# Reading a nanobody interface: binding a DUF2262 protein

The starting design is a 118-residue nanobody set against the strands and nearby loops of a DUF2262 domain-containing protein from Planctomycetia. All structures and binding outcomes here are computed predictions, not measurements.

Target: MWPFNRSQSNKPVPKIQINDVQVVWQDVLNGHWELSYGEILYTLYDNPIFDVSLINELPIVSQWIADLRPQIEEEIKKQLEGWAEWTGDYDLVVVDVSNLIEKREVELSYAHENWADLGINLIVAEGKILSSETGD

Starting nanobody: ELQLVESGGGLVQAGGSLTVSCAASGRIDFILEIGWSRQAPGKERELVAVIMKGGRIKYADTVKGRFTISRDNAKNTLYLQMNSLKPEDTAMYYCAAVLVRNTIPSYWGQGTQVTVSG

The predicted pose of the binder on its target:
């Protein structure tokens, strides 16, 4: 009988702690940096040279998200119309900071178990939401 | 736990075609990347093709124009169509996924062997 399930991570991933941020290079497929700050996961793509100054930007981005919370919730509610009921529950899954240094923009990805496989992505900058789109 | 099972490998003549499949089952959280890597004996594992969040696709330079990655979300199945196969494509092909769940785990299948002769 052939084994059917061998899906698991088999190698430890090097971790670096810089101040309050855990930094990991994830190289399973494409390769990207993962930064954990607070209870938020940040990703950095297409940037093999890690600029440590990004560490100091994460609290600033966290504040952008906090300041935009009412606008974010309204946009999520709008995007769910016709797909799922808005219950007030949502999860911030990941924040892509790949364009933060050059454009001062980040992408927020939201999901929830009640939305099946629907995801909601917002591009935000300080004080505003620039765009939104859905995907699955 | 996410489970990945590859199938469809085999022996094929140079210049031929083959499609390998990866069935995903179990709990599927938010997917950051899903794709194919390969490893030939005595060599390092290398990326073949990946679908990233947002649908962007990347291929290794060695397979561009010959291989096509695709995915059927209704069946939770990932495909790699390999055309114009060369002996250098001989390897164990692994399906892999990078998910988001409190920490970002990665998952690998057991692999399917592709052997290109001639």
């Amino acid at each position: 009988m052939w084994p059917f399930n061998r899906s698991q991570s088999n190698k430890p991933v090097p971790k670096i702690q810089i101040n309050d941020v855990q930094v990991v290079w994830q190289d399973v497929l494409n390769g990207h940096w993962e930064l954990s700050y607070g209870e938020i996961l940040y990703t950095l793509y297409d940037n093999p040279i890690f600029d440590v100054s990004l560490i100091n930007e994460l609290p600033i981005v966290s504040q952008w998200i906090a300041d935009l919370r009412p606008q974010i919730e309204e946009e999520i509610k709008k995007q769910l119309e016709g797909w799922a009921e808005w219950t007030g529950d949502y999860d911030l899954v990941v924040v892509d900071v790949s364009n933060l240094i050059e454009k001062r923009e980040v992408e927020l990805s939201y999901a929830h178990e009640n939305w099946a496989d629907l995801g909601i992505n917002l591009i935000v900058a300080e004080g505003k939401i620039l765009s939104s789109e859905t995907g699955d | 736990e996410l489970q990945l099972v590859e199938s469809g490998g085999g022996l094929v003549q140079a210049g031929g075609s083959l499609t390998v499949s990866c069935a995903a089952s179990g709990r599927i959280d938010f997917i950051l990347e899903i794709g194919w890597s390969r490893q030939a004996p005595g060599k390092e594992r290398e990326l073949v093709a990946v679908i990233m969040k947002g649908g962007r696709i990347k291929y290794a330079d060695t397979v561009k124009g010959r291989f096509t990655i695709s995915r059927d979300n209704a069946k939770n199945t990932l495909y790699l169509q390999m055309n114009s196969l060369k002996p250098e494509d001989t390897a164990m092909y692994y399906c892999a996924a990078v998910l988001v769940r409190n920490t970002i785990p990665s998952y690998w299948g057991q692999g399917t062997q592709v052997t290109v002769s001639g």

Numbering runs sequentially along each chain, not by an antibody scheme. Binder E33, L47, V50 and A96 surround target L29, while binder V98 and W108 meet target V28. On the strands, binder F30 and V100 cover target V93. Binder K53 and R56 form salt bridges with target E107 and D46, respectively.

Each candidate changes the template, the best nanobody so far.

## 1. K53->F

Binder K53, in CDR2, rests against target V94 and pairs with E107. The change is predicted to improve binding, and this candidate becomes the template.

The pose shifts, and F53 contacts target V93, S109, A111 and G119. Covering these small, uncharged residues with a ring probably outweighs the lost salt bridge.

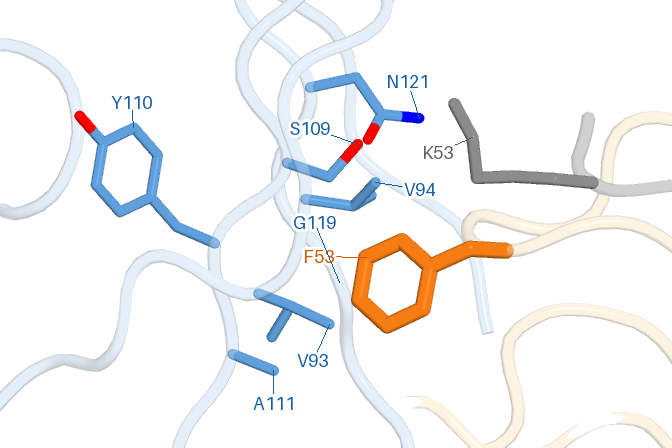
K53->F, with the old side chain gray, the new one orange, and target residues including V93, S109 and A111 blue. Here and below, any dashes link polar atoms that lie close in one sampled model; the text counts only contacts that most of the models share.

## 2. R101->Y

Binder R101, in CDR3, only grazes target D91. Predicted binding is essentially unchanged, so the template stays.

Tyrosine merely brushes target L41 and D91, suggesting a peripheral position.

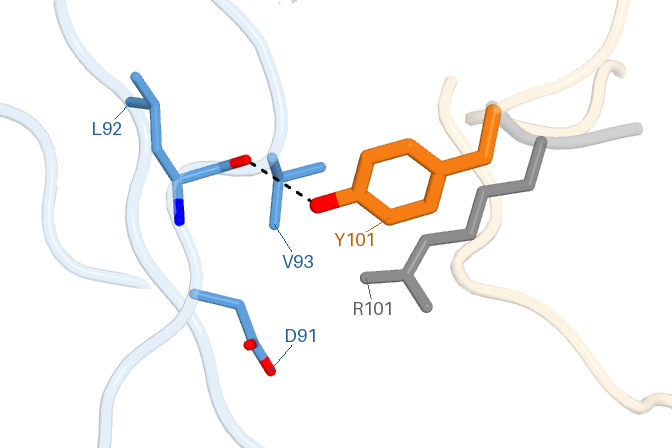
R101->Y near target D91, L92 and V93.

## 3. E33->W, M52->T, A97->W

In CDR1, binder E33 contacts target L29 and N30, hydrogen-bonding to the N30 backbone and Y45. Binder M52 also meets target Y45, and binder A97 skims target L29. Together, the changes are predicted to destabilize the complex severely.

No reliable pose emerges. Two tryptophans may crowd the target's L29 loop, but neither is tested alone.

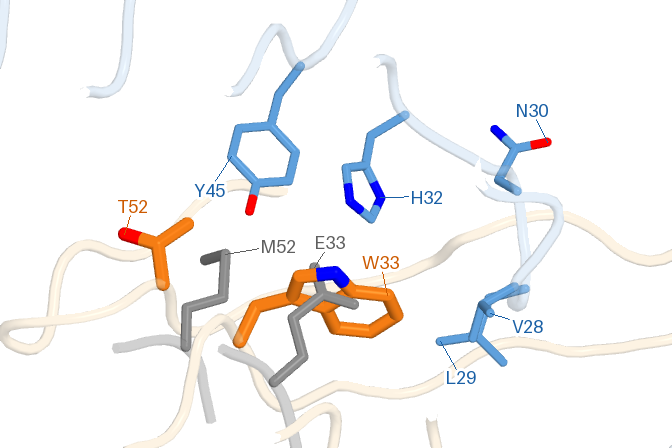
E33->W and M52->T near target L29, N30 and Y45.

## 4. G35->L

Binder G35, in CDR1, lies just within reach of target L29. Leucine here is predicted to impair binding greatly.

The nanobody cannot be placed with confidence. Glycine probably leaves room that a bulky side chain would fill.

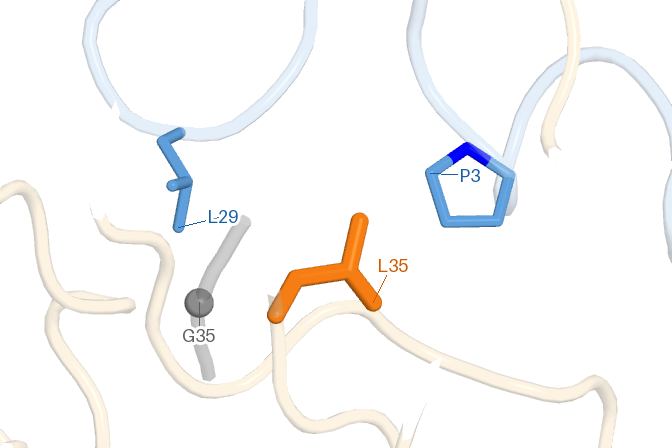
G35->L beside target P3 and L29.

## 5. L32->V, M52->N, F53->H

Binder L32 and M52 touch target V94 and Y45, respectively, while binder F53 covers the patch around target S109. This candidate is predicted to destabilize the complex strongly.

Its pose is uncertain. All three replacements are smaller or more polar, so lost hydrophobic contact is a plausible shared cause.

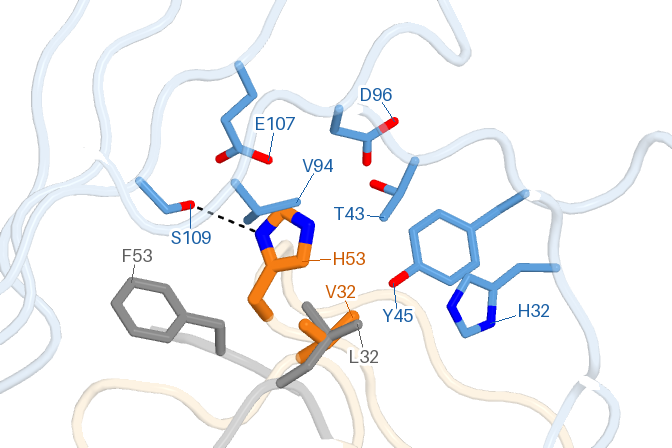
F53->H and L32->V near target Y45, V94 and S109.

## 6. L32->F, R56->N, V100->T

Binder L32 and V100 lie against target V94 and V93, and binder R56 now pairs with target D96 and E107. The combination is predicted to impair binding sharply.

F32 reaches both target valines, but N56 and T100 make no lasting contact, and binder E33 releases target L29 and N30. These losses probably exceed what the ring adds.

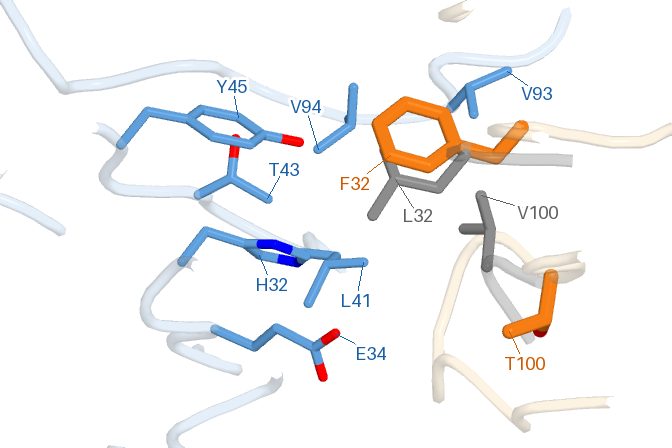
L32->F and V100->T near target L41, V93 and V94.

## 7. R56->K, N102->D, S106->A

Binder R56 bridges target D96 and E107. In CDR3, N102 has no regular partner and S106 touches target V28. These changes are predicted to stabilize the complex, and all enter the template.

K56 keeps the E107 salt bridge, A106 stays on V28, and D102 remains free. Binder T103 gains hydrogen bonds to target Q26 and E34, while binder E33 loses its bond to target N30. CDR3 may settle more favorably, though no single change can take credit.

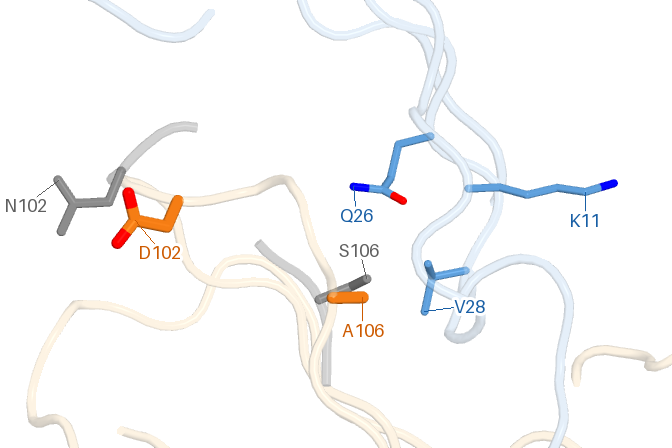
S106->A and N102->D with target K11, Q26 and V28.

## 8. F53->S

Binder F53 covers target V93, S109 and A111. Substituting serine is predicted to impair binding severely.

S53 holds no steady contact, and binder T103 loses its hydrogen bonds to the target. This lone change suggests that the ring helps position the wider interface.

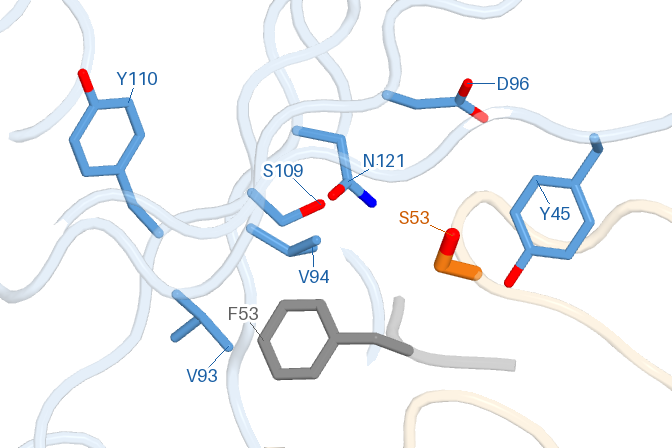
F53->S near target V93, V94 and S109.

## 9. M52->H, A96->W, V98->W

Binder M52 meets target N30 and Y45. In CDR3, A96 touches target L29, and V98 touches target Q26 and V28. The trio is predicted to destabilize the complex greatly.

There is no dependable pose to inspect. Excess bulk around target V28 and L29 is one possible explanation.

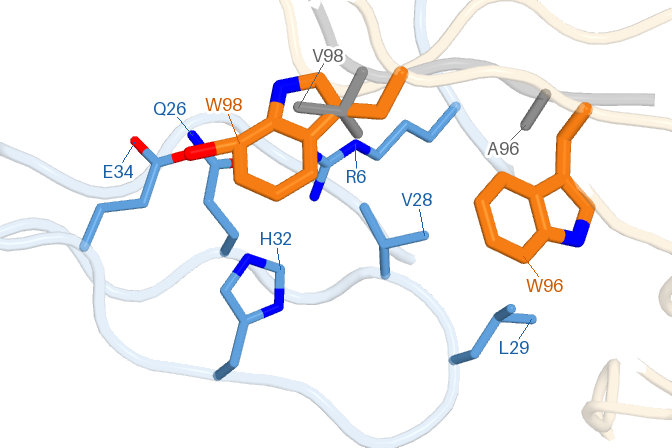
V98->W and A96->W near target Q26, V28 and L29.

## 10. E33->L, G54->I, T103->S

Binder E33 contacts target L29 and N30, and binder G54 brushes target N121, G135 and D136. Binder T103 hydrogen-bonds to target Q26 and E34. This set is predicted to impair binding.

I54 gains contacts around target N121 and G135, but L33 moves to target Y45 and S103 disengages. Binder K58 also loses its hydrogen bond to target N30. The added packing apparently cannot repay these losses.

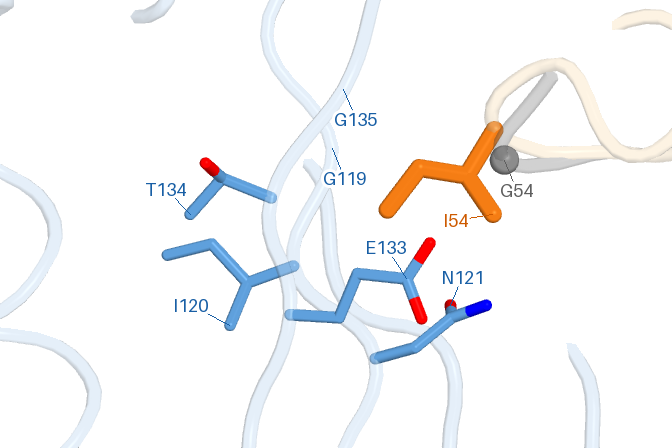
G54->I beside target G119, N121 and G135.

## 11. F53->K, T103->Q, A106->P

Binder F53 covers the target's S109 patch, binder T103 bonds to target Q26 and E34, and binder A106 meets target V28. The candidate is predicted to destabilize the complex.

In a shifted pose, K53 bonds to target E107 and S109, while binder K56 loses E107. P106 reaches target V13 as well as V28, but Q103 finds no steady partner. The lysines may be competing for one carboxylate.

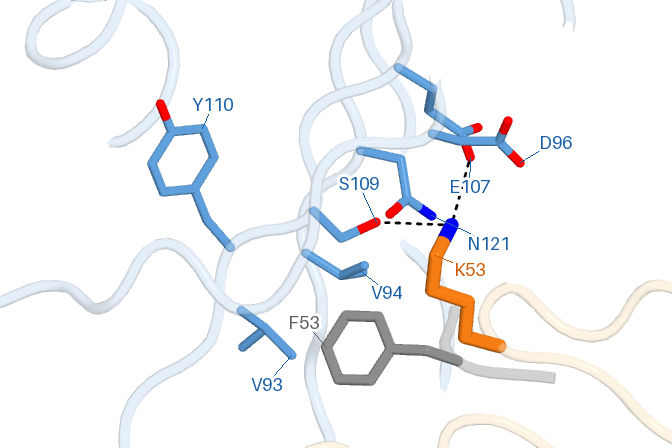
F53->K near target V94, E107 and S109.

## 12. E33->S, K56->V, T103->Y

Binder E33 lies against target L29 and N30, binder K56 pairs with target E107, and binder T103 bonds to target Q26 and E34. Replacing all three is predicted to impair binding heavily.

The nanobody shifts, leaving V56 unengaged and S33 and Y103 only grazing target L29 and K15, respectively. Losing several polar anchors together probably explains the result.

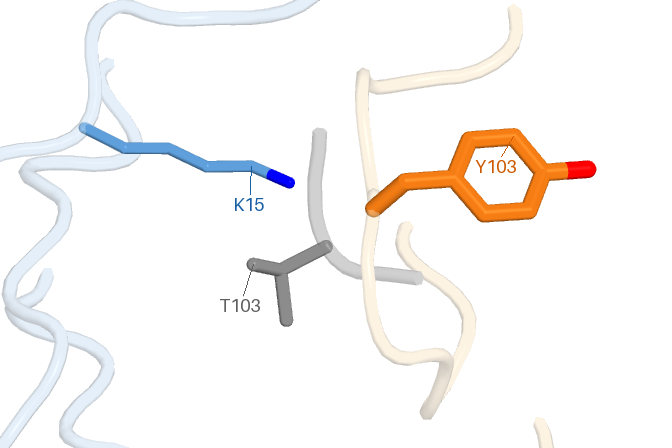
T103->Y near target K15, with the old binder overlaid on the new pose.

## 13. G35->Y

Binder G35 still makes only faint contact with target L29. Tyrosine is predicted to destabilize the complex drastically.

As with leucine, no trustworthy pose results, strengthening the inference that space here is tight.

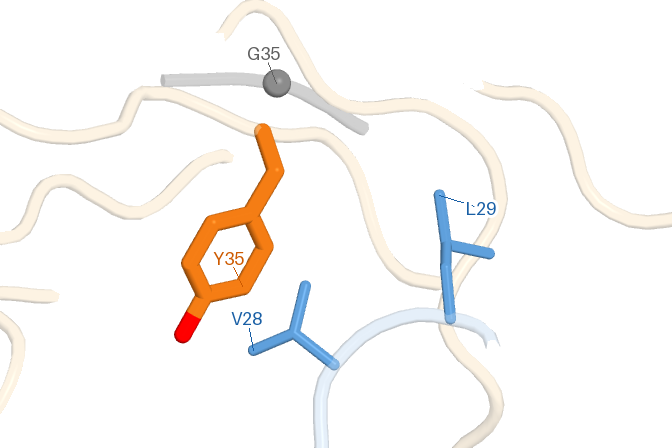
G35->Y beside target V28 and L29.

## 14. F30->Y, V98->T, R101->K

Binder F30, in CDR1, contacts target V93, A111 and H112. Binder V98 meets target Q26 and V28, while binder R101 has no steady partner. Together, the changes are predicted to improve binding, and they join the template.

Y30 keeps V93 and A111 and adds a hydrogen bond to target D91. T98 only skims Q26, and K101 stays free. The tyrosine hydroxyl is a plausible source of the gain, but it is not tested alone.

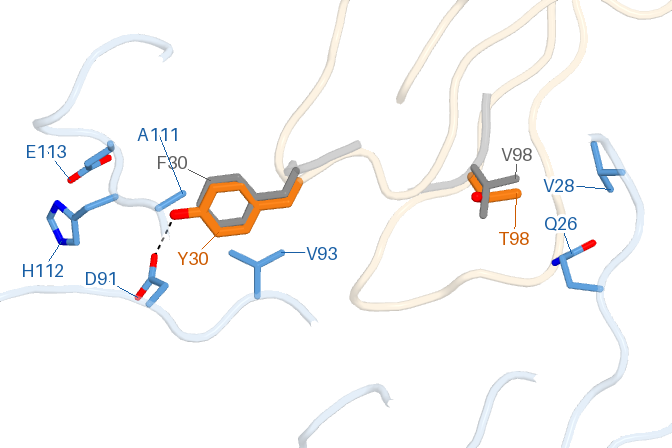
F30->Y and V98->T with target Q26, D91 and V93.

## 15. G35->S, F53->K, T98->H

Binder G35 and T98 lightly touch target L29 and Q26, respectively, and binder F53 covers target V93, V94 and S109. This combination is predicted to impair binding greatly, so the template stays.

The pose shifts. H98 contacts target Q26 and V28 and hydrogen-bonds to E34, but K53 retains only S109, and binder M52 and K58 lose interactions with target N30. Both removing the ring and filling position 35 may contribute.

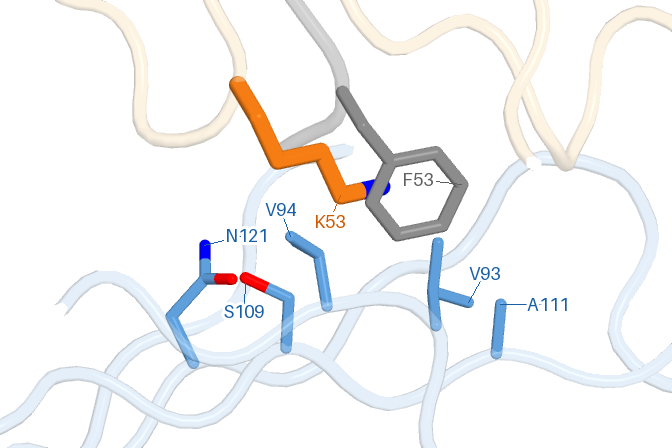
F53->K near target V93, V94 and S109.

## What this target wants from a binder

Candidate 14 is the best overall and is predicted to bind far better than the start. It carries F30->Y, K53->F, R56->K, V98->T, R101->K, N102->D and S106->A.

Final nanobody: ELQLVESGGGLVQAGGSLTVSCAASGRIDYILEIGWSRQAPGKERELVAVIMFGGKIKYADTVKGRFTISRDNAKNTLYLQMNSLKPEDTAMYYCAATLVKDTIPAYWGQGTQVTVSG

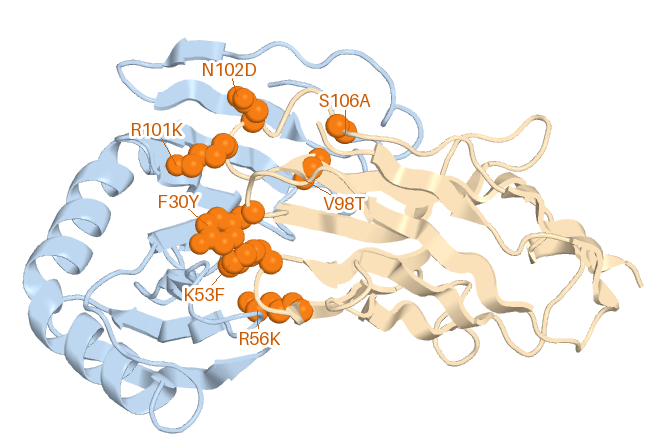
The final complex, with the target pale blue, the binder pale orange, and side chains that differ from the start as orange spheres.

Over the target's strands, the predictions favor aromatic rings. Binder F53, on target V93, V94 and S109, has the clearest support, while binder Y30 combines packing with a hydrogen bond to target D91.

They also favor a positive charge at binder position 56, facing target D96 and E107, and keeping binder K58 beside target N30 and D46. Threonine appears to suit binder position 103, bonding to target Q26 and E34. These preferences rest on contacts and combined changes, so they are less certain.

Around target V28 and L29, the predictions favor small binder residues at G35, A96 and A106, alongside the existing hydrophobic L47, V50 and W108. They argue against adding bulk near this loop, putting a polar residue at binder position 53, or trading established hydrogen bonds and salt bridges for extra contact elsewhere.